Side-chain swaps in an antibody Fv against a CDGSH iron-sulfur domain

The site posed a problem of mixed chemistry: charges of both signs lay among greasy and aromatic side chains, so a binder had to cover nonpolar surface without burying a charge unpaired. The target was a CDGSH iron-sulfur domain-containing protein from Actinomycetota. All structures and binding outcomes here were computed, not measured.

Target: MSETTEGPTKVTLIPDGPLMVTGEVEICDNDGNVLRTASKISLCRCGHSEIKPYCDGAHKRNNFKA

Starting Fv: VH: EVQLVESGGGLVQPGGSLRLSCEASEIPFTELPSNWVRQAPGKGLEWVSIIDMDGDTDYADSVKGRFTISRDNSKNTMYLQMNSLRAEDTAVYYCARGADEKMFIFWGQGTLVTVSS VL: QSVLTQPPSVSAAPGQKVTISCSGSSSNIGRNAVSWYQQLPGTAPKLLIYDNSYRVSGIPDRFSGSKSGTSATLGITGLQTGDEADYYCGTWDDSLGGMVFGGGTKLTVL

In silico complex, binder last:
């Protein structure tokens, strides 16, 4: 099929930065409706992105540490 | 703010080549996918190419085999090598970044490529 | 021409509202999230709406987005002269394997 991933979906902790997801995921609203699908995507964990839940680099501007 | 600055545009003859550059000022190319999107004068937007966080690339059918996207992470710079240029490649070329390949939150101001005899 | 179809122009008076349609297919809007971009004269595009209806932080709530079936709509209320721009919808197309955009809609505030 179109997927290249053969193991579990990975969530990589980027130092001082986002969660990088590699693998097929669905981003859903609270009612369970699928908003979008992705196979590689960076998710915000700093809480300051202008396009939540997605990373926009706000972790740099806010000196996020993790 | 994140700043994206394109350069390398200019006038070339059909069949010629140009290399465009896009320098990013804050966010490494390994954290967000990056794209080239072009706009012919007086026309709409057309996606051209992507390089993702892992360095995997893809291209619109209209440019496959002629354009190559690449990057140098140590310089935080992305490139578009354009070969075998045609009149229909005339456009402002933007670098654009988003959380994935399917939306673009950051845009440079563009660099004009004119392909004309 | 464009995979996604938008009206070429719309207009209304200051303070009024407009909607801008974006028609696609099951291979694009029907399966994939829609984004909307504003391009002010002489400038680069700017993301307004992502994931059909979510506003970028800082975008006023007089801009709204929605999607139904294979069509999407951008709504703008309380029109201001500064809203004069070209507006583009964009989405992924599963059949083409890439991003596609509408042809753009020129908004004039009269």
């Amino acid at each position: 099929m179109s997927e290249t991933t053969e193991g579990p979906t990975k969530v990589t902790l980027i130092p001082d930065g986002p969660l990088m997801v590699t693998g097929e995921v669905e981003i859903c609203d609270n009612d369970g409706n699928v908003l979008r699908t992705a196979s590689k995507i960076s998710l915000c964990r700093c809480g300051h992105s202008e396009i939540k839940p997605y990373c926009d680099g706000a972790h740099k501007r806010n000196n996020f540490k993790a | 703010e994140v700043q994206l600055v394109e350069s390398g545009g200019g006038l070339v003859q059909p069949g010629g080549s140009l290399r465009l550059s896009c320098e990013a000022s804050e966010i490494p190319f390994t954290e967000l996918p990056s794209n080239w999107v072009r706009q012919a004068p007086g026309k709409g937007l057309e996606w051209v190419s992507i390089i993702d966080m892992d360095g995997d690339t893809d291209y619109a059918d209209s440019v496959k085999g002629r354009f190559t996207i690449s990057r140098d992470n140590s310089k935080n710079t992305m490139y578009l090598q354009m070969n075998s240029l045609r009149a229909e490649d005339t456009a402002v070329y933007y670098c654009a970044r988003g959380a994935d390949e399917k939306m673009f939150i950051f845009w440079g101001q563009g660099t004009l490529v004119t392909v004309s005899s | 021409q464009s995979v996604l179809t938008q009206p070429p122009s719309v207009s209304a008076a200051p303070g009024q509202k407009v909607t801008i349609s974006c028609s696609g297919s099951s291979s694009n809007i029907g399966r994939n999230a829609v984004s909307w971009y504003q391009q002010l004269p002489g400038t680069a595009p700017k993301l307004l709406i992502y994931d059909n209806s979510y506003r970028v932080s800082g975008i006023p709530d007089r801009f709204s987005g929605s999607k139904s079936g294979t069509s999407a709509t951008l709504g703008i209320t309380g029109l201001q002269t500064g809203d004069e721009a070209d507006y583009y919808c964009g989405t992924w197309d599963d059949s083409l394997g890439g991003m596609v955009f509408g042809g753009g809609t020129k908004l004039t505030v009269l």

H: and L: mark the antibody's heavy and light chains, each numbered sequentially; unprefixed residues belong to the target. Each mutant was made from and compared with the template, the best design so far.

The combination H:D100Q, L:A33Y and L:Y50W was predicted to bind far worse. In the template, H:Asp100 in CDR-H3 formed a salt bridge with Arg36, L:Ala33 grazed Leu35 and Arg36, and framework L:Tyr50 lay against Ile51, Lys52 and Tyr54. The mutant could not be placed reliably, leaving lost charge and added bulk as untested explanations.

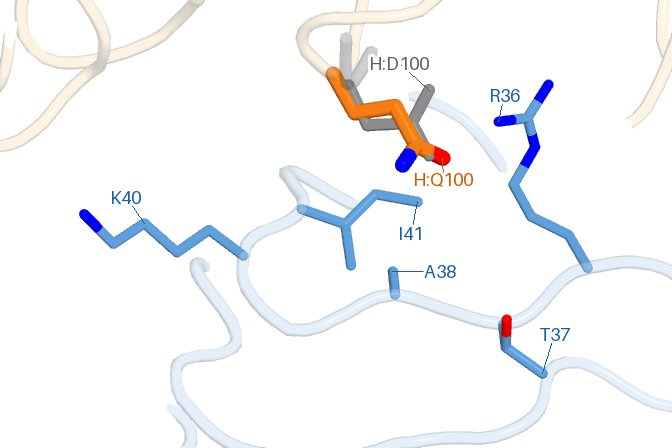
H:D100Q near Arg36 and Ile41, with the old side chain gray, the new one orange and target residues blue. These views use one predicted model apiece and draw its polar contacts as dashes; the text counts only contacts that most of the models share.

H:D100F with L:A33G and L:D51N was predicted to bind worse, again with no dependable pose. L:Asp51 in CDR-L2 had paired with Arg36 and hydrogen-bonded to Tyr54. Both acidic partners of Arg36 were thus gone, a plausible cause.

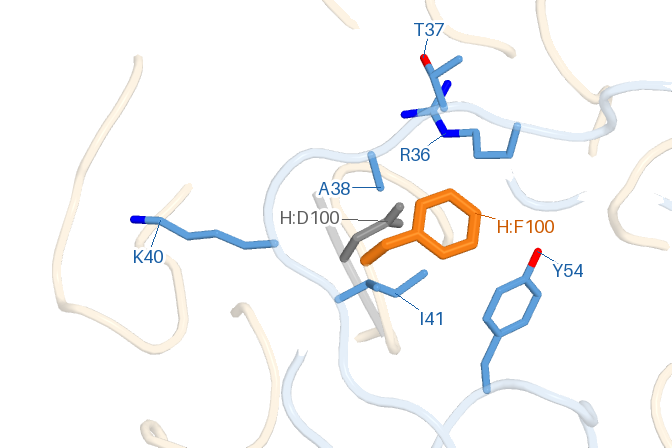
H:D100F near Arg36, Ile41 and Tyr54.

Worse binding was predicted for H:L32Y, H:K102L and L:Y50F together. H:Tyr32 in CDR-H1 reached beyond Cys55 to hydrogen-bond with the Asp56 and Gly57 backbone. However, H:Leu102 rested on Arg36 without the lysine's bond to the Thr37 backbone, and L:Phe50, lacking a hydroxyl, lost the bond to the Lys52 backbone. These losses may have outweighed the gain.

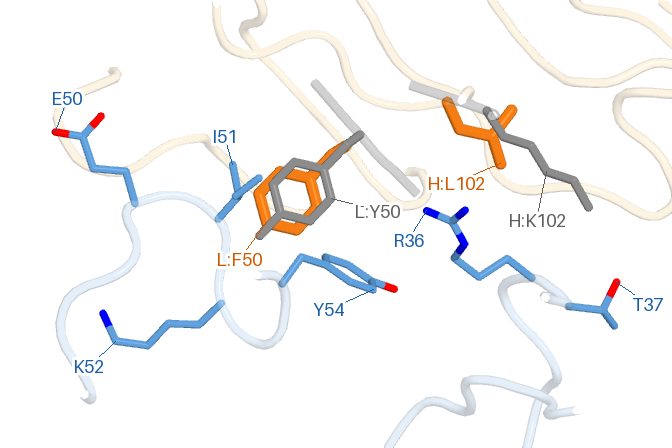
L:Y50F and H:K102L near Arg36, Thr37, Ile51 and Lys52.

A mutant carrying H:K102N, H:I105M and L:A33I was also predicted to bind worse. H:Met105 added Glu50 to its Ile51 contact, and L:Ile33 leaned on Arg36. The shorter H:Asn102 missed the Thr37 backbone, while H:Met103 left Ile51 and L:Asp51 left Leu35. Extra nonpolar contact with charged residues seemed poor compensation.

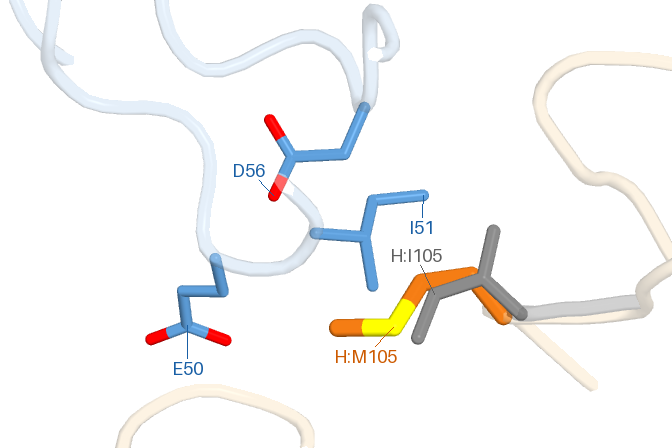
H:I105M near Glu50, Ile51 and Asp56.

H:M53L, H:A99I and H:F106R left predicted binding about unchanged. H:Arg106 replaced ring packing on Asp56 with salt bridges to Glu50 and Asp56, but approached the like-charged Arg61. H:Ile99 added contact with Arg36, H:Leu53 kept Met20 but lost Lys40, and H:Asp100 slipped off Ile41. Gains and losses may have cancelled.

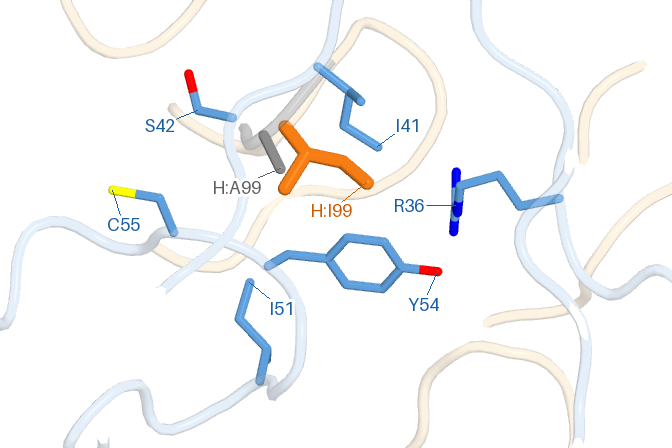
H:A99I near Arg36, Ile41 and Tyr54.

On its own, L:D51W was predicted to bind far worse, and no reliable pose emerged. A bulky, neutral indole cannot reproduce a carboxylate's pairing with Arg36, and it probably fitted poorly between Leu35 and Tyr54.

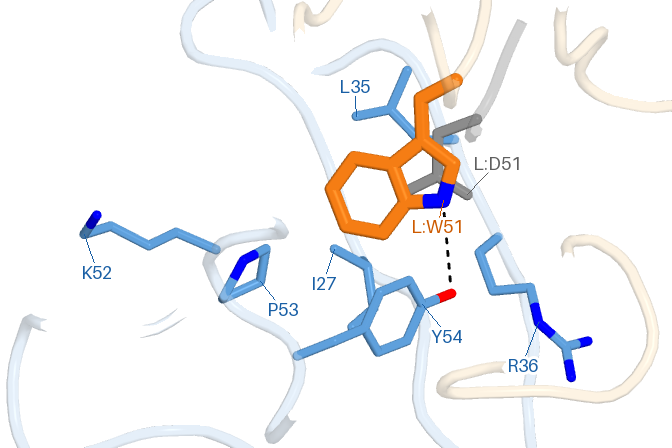
L:D51W near Leu35, Arg36 and Tyr54.

H:E31I, H:L32F and L:D94N together were predicted to bind better. H:Ile31 gave up the glutamate's hydrogen bond to His59, kept the backbone bond to Ser42, and spread from Ile14 onto Pro18 and Met20, a nonpolar patch suited to an aliphatic side chain. H:Phe32 covered Asp56 as well as Cys55. Position L:94 had no steady contact before or after. Better CDR-H1 packing was the likely reason, though no swap was isolated. This mutant became the template.

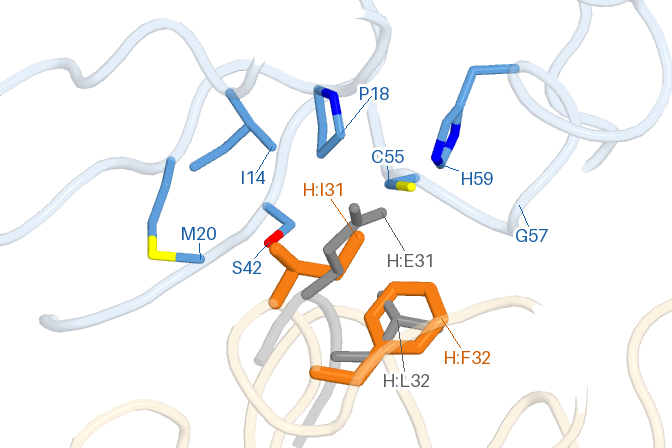
H:E31I and H:L32F near Ile14, Pro18, Met20 and Cys55.

With H:E101Q, L:D51E and L:S57T, the Fv was predicted to bind worse. L:Glu51 kept the bonds to Arg36 and Tyr54 but lost Leu35. L:Thr57 added a hydrogen bond to the Glu50 backbone, and H:Gln101 lost a faint touch on Lys40. H:Met103 left Arg36, and the template's backbone bond between H:Ala99 and Ser42 disappeared. The longer acid may have nudged CDR-H3 aside.

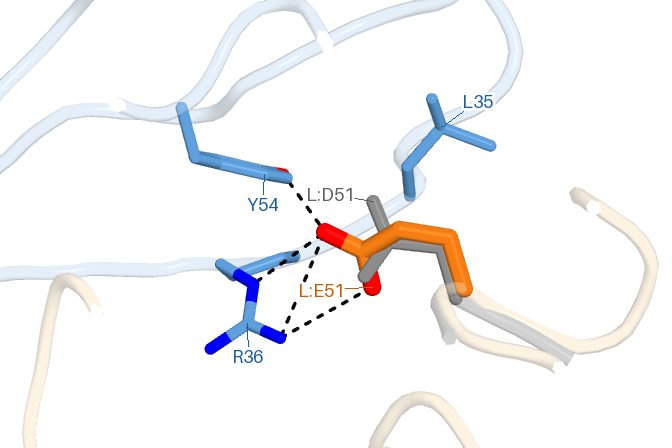
L:D51E near Leu35, Arg36 and Tyr54.

The single swap H:A99L was predicted to bind far worse. Leucine touched Arg36 and Ile41 as well as Tyr54, but the backbone bond to Ser42 was lost, H:Asp100 left Ile41 and H:Met103 left Arg36. It appeared to gain contacts by displacing its neighbors. Isoleucine had been tolerated here, in an earlier template and alongside other swaps, so shape or context probably mattered as well as size.

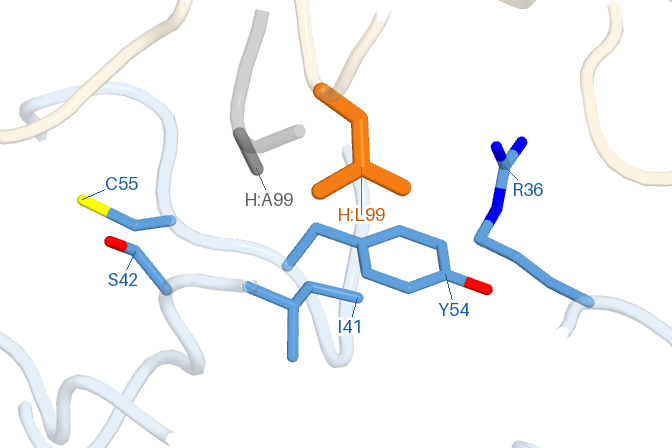
H:A99L near Arg36, Ile41, Ser42 and Tyr54.

For H:T30V, H:F32L and L:Y54R, the prediction was worse binding. Restoring H:Leu32 gave up Asp56, and L:Arg54 only brushed Leu35, where the tyrosine had packed. Position H:30 stayed marginal to Met20. The bond from H:Ala99 to Ser42 and the contact of H:Met103 with Tyr54 also went. Either lost ring could have contributed.

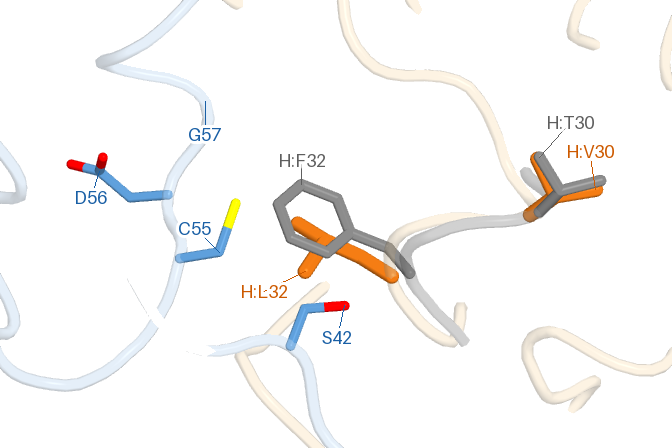
H:F32L and H:T30V near Cys55, Asp56 and Gly57.

L:M99N alone was predicted to bind better and was carried into the template. Neither side chain at this CDR-L3 position touched the target steadily, so the contacts did not explain the gain.

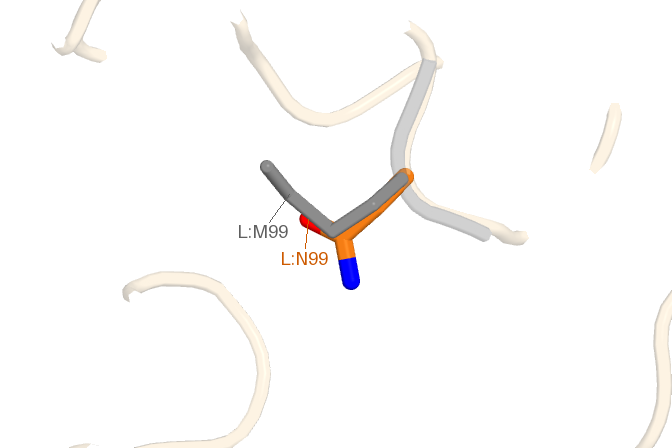
L:M99N, with no target residue close enough to draw.

Far worse binding was predicted for H:I27W, H:M53I and L:D51S, and the complex had no trustworthy pose. H:Ile27 had rested on Gly57 and Lys60, and H:Met53 on Met20, Lys40 and Ile41. Removing L:Asp51 again took an acid from Arg36, although either heavy-chain swap could also have disturbed the fit.

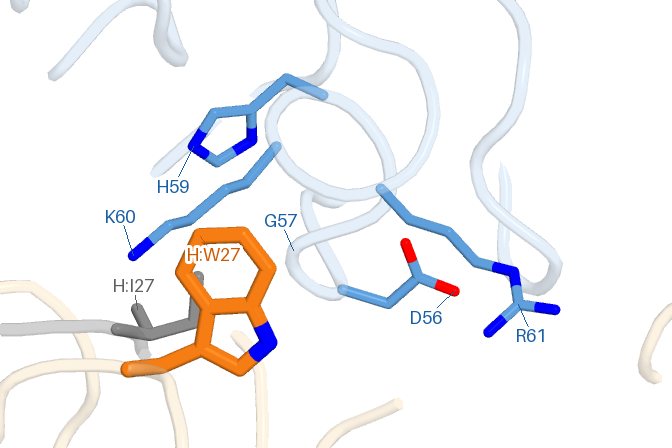
H:I27W near Gly57, His59 and Lys60.

H:D100G by itself was predicted to bind worse. Glycine lost the Arg36 salt bridge and only skimmed Lys40 and Ile41, while H:Ile31 came off Ile14. This suggested that the aspartate mattered in its own right, though a more flexible loop may have added to the cost.

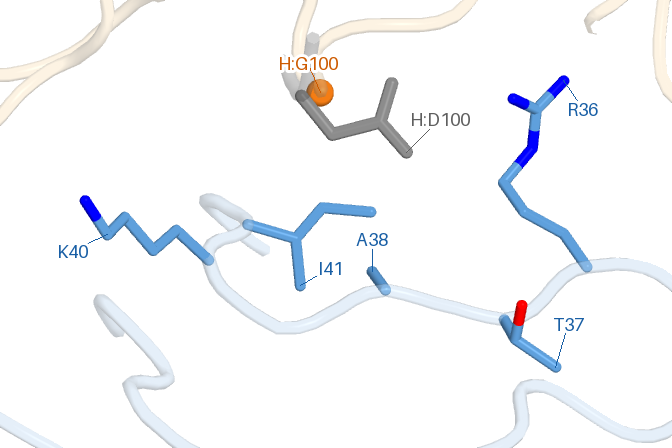
H:D100G near Arg36, Lys40 and Ile41.

L:S53H made essentially no difference to predicted binding. Serine had no steady contact and histidine just reached Leu35, as might be expected at the rim of an interface. The template was kept.

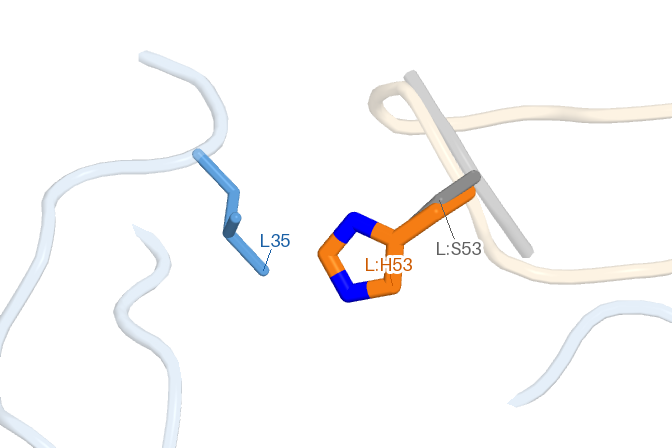
L:S53H near Leu35.

Combining H:D54G, H:M103I and L:Y50K gave a mutant predicted to bind far worse. H:Gly54 lost the salt bridge to Lys40, and neighboring H:Asp56 lost its own. Branched H:Ile103 hardly reached Arg36 and Tyr54, where methionine had packed. L:Lys50 kept the bond to the Lys52 backbone but no longer packed on that residue. Several anchors weakened at once, so none could be singled out.

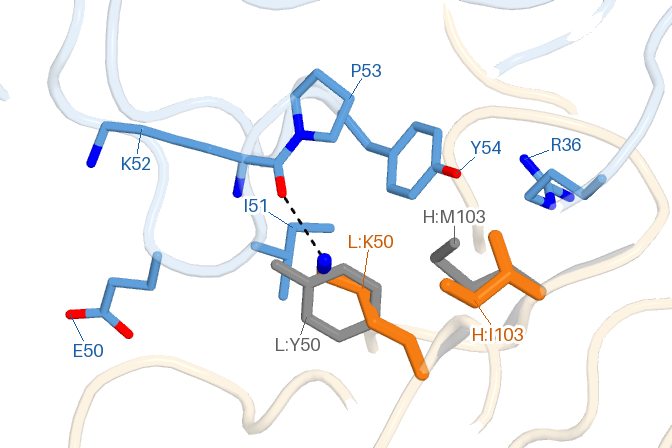
L:Y50K and H:M103I near Arg36, Ile51, Lys52 and Tyr54.

H:I31P, L:Y50H and L:V56I were likewise predicted to bind far worse. Proline, which has no backbone NH, lost the Ser42 bond along with the packing on Ile14 and Pro18. The shorter L:His50 lost both its bond and its packing with Lys52, while L:Ile56 touched Ile51 as valine had. The first two swaps were the likelier causes.

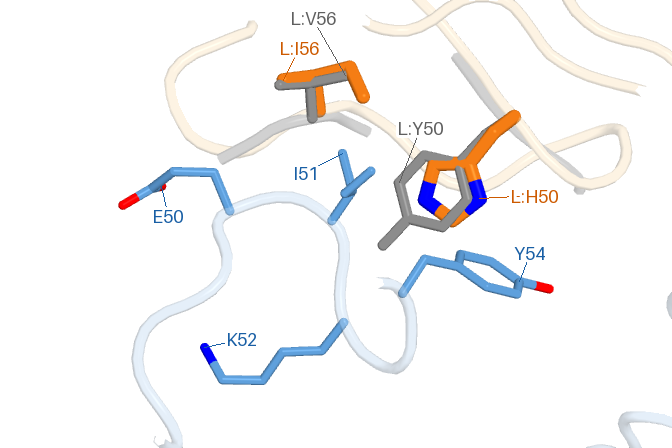
L:Y50H and L:V56I near Ile51, Lys52 and Tyr54.

The CDR-H1 swaps H:P28S, H:T30D and H:P33S were predicted to bind better and were retained. Positions H:28 and H:33 had no steady contact, H:30 still only grazed Met20, and H:Ile27 actually left Gly57 and Lys60. The contacts offered no explanation; removing the prolines may have let the loop settle differently.

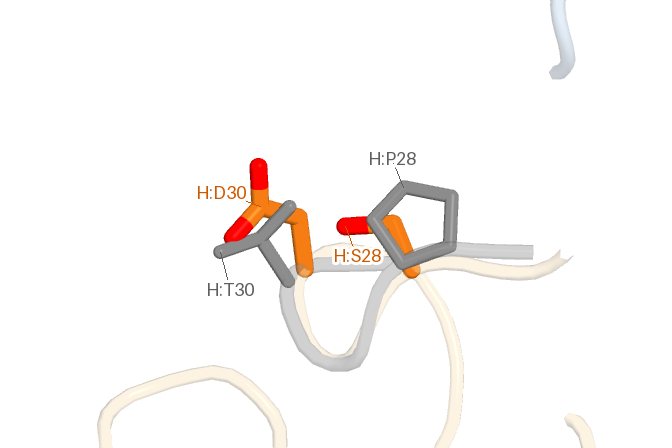
H:T30D and H:P28S, with no target residue close enough to draw.

That mutant was the best overall, with a confidently modelled interface, and was predicted to bind far better than the starting Fv. It carried H:P28S, H:T30D, H:E31I, H:L32F, H:P33S, L:D94N and L:M99N.

Final Fv: VH: EVQLVESGGGLVQPGGSLRLSCEASEISFDIFSSNWVRQAPGKGLEWVSIIDMDGDTDYADSVKGRFTISRDNSKNTMYLQMNSLRAEDTAVYYCARGADEKMFIFWGQGTLVTVSS VL: QSVLTQPPSVSAAPGQKVTISCSGSSSNIGRNAVSWYQQLPGTAPKLLIYDNSYRVSGIPDRFSGSKSGTSATLGITGLQTGDEADYYCGTWDNSLGGNVFGGGTKLTVL

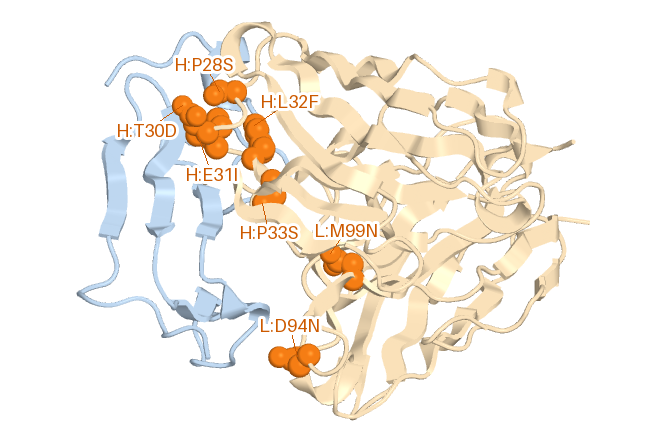
The final complex, with the target pale blue, the binder pale orange and side chains changed from the start as orange spheres.

The predictions favored short acids facing the target's basic residues: H:Asp100 and L:Asp51 at Arg36, supported by single swaps, and H:Asp52, H:Asp54 and H:Asp56 around Lys40, on less direct evidence. From combined swaps, they favored an aliphatic H:31 on Ile14, Pro18 and Met20, phenylalanine at H:32 over Cys55 and Asp56, and flexible methionine at H:103 against Arg36 and Tyr54. The best design also held the target's backbone, through H:Ile31 and H:Ala99 at Ser42, H:Lys102 at Thr37, L:Ser57 at Glu50, and L:Tyr50, which both packed and hydrogen-bonded along Ile51 and Lys52.

The predictions disfavored tryptophan at L:51, leucine at H:99 and glycine at H:100 and, less separably, proline at H:31 and every replacement tried for L:Tyr50. Added bulk that displaced existing contacts tended to fare poorly, whereas some swaps with little or no target contact were favored for reasons the interface did not reveal.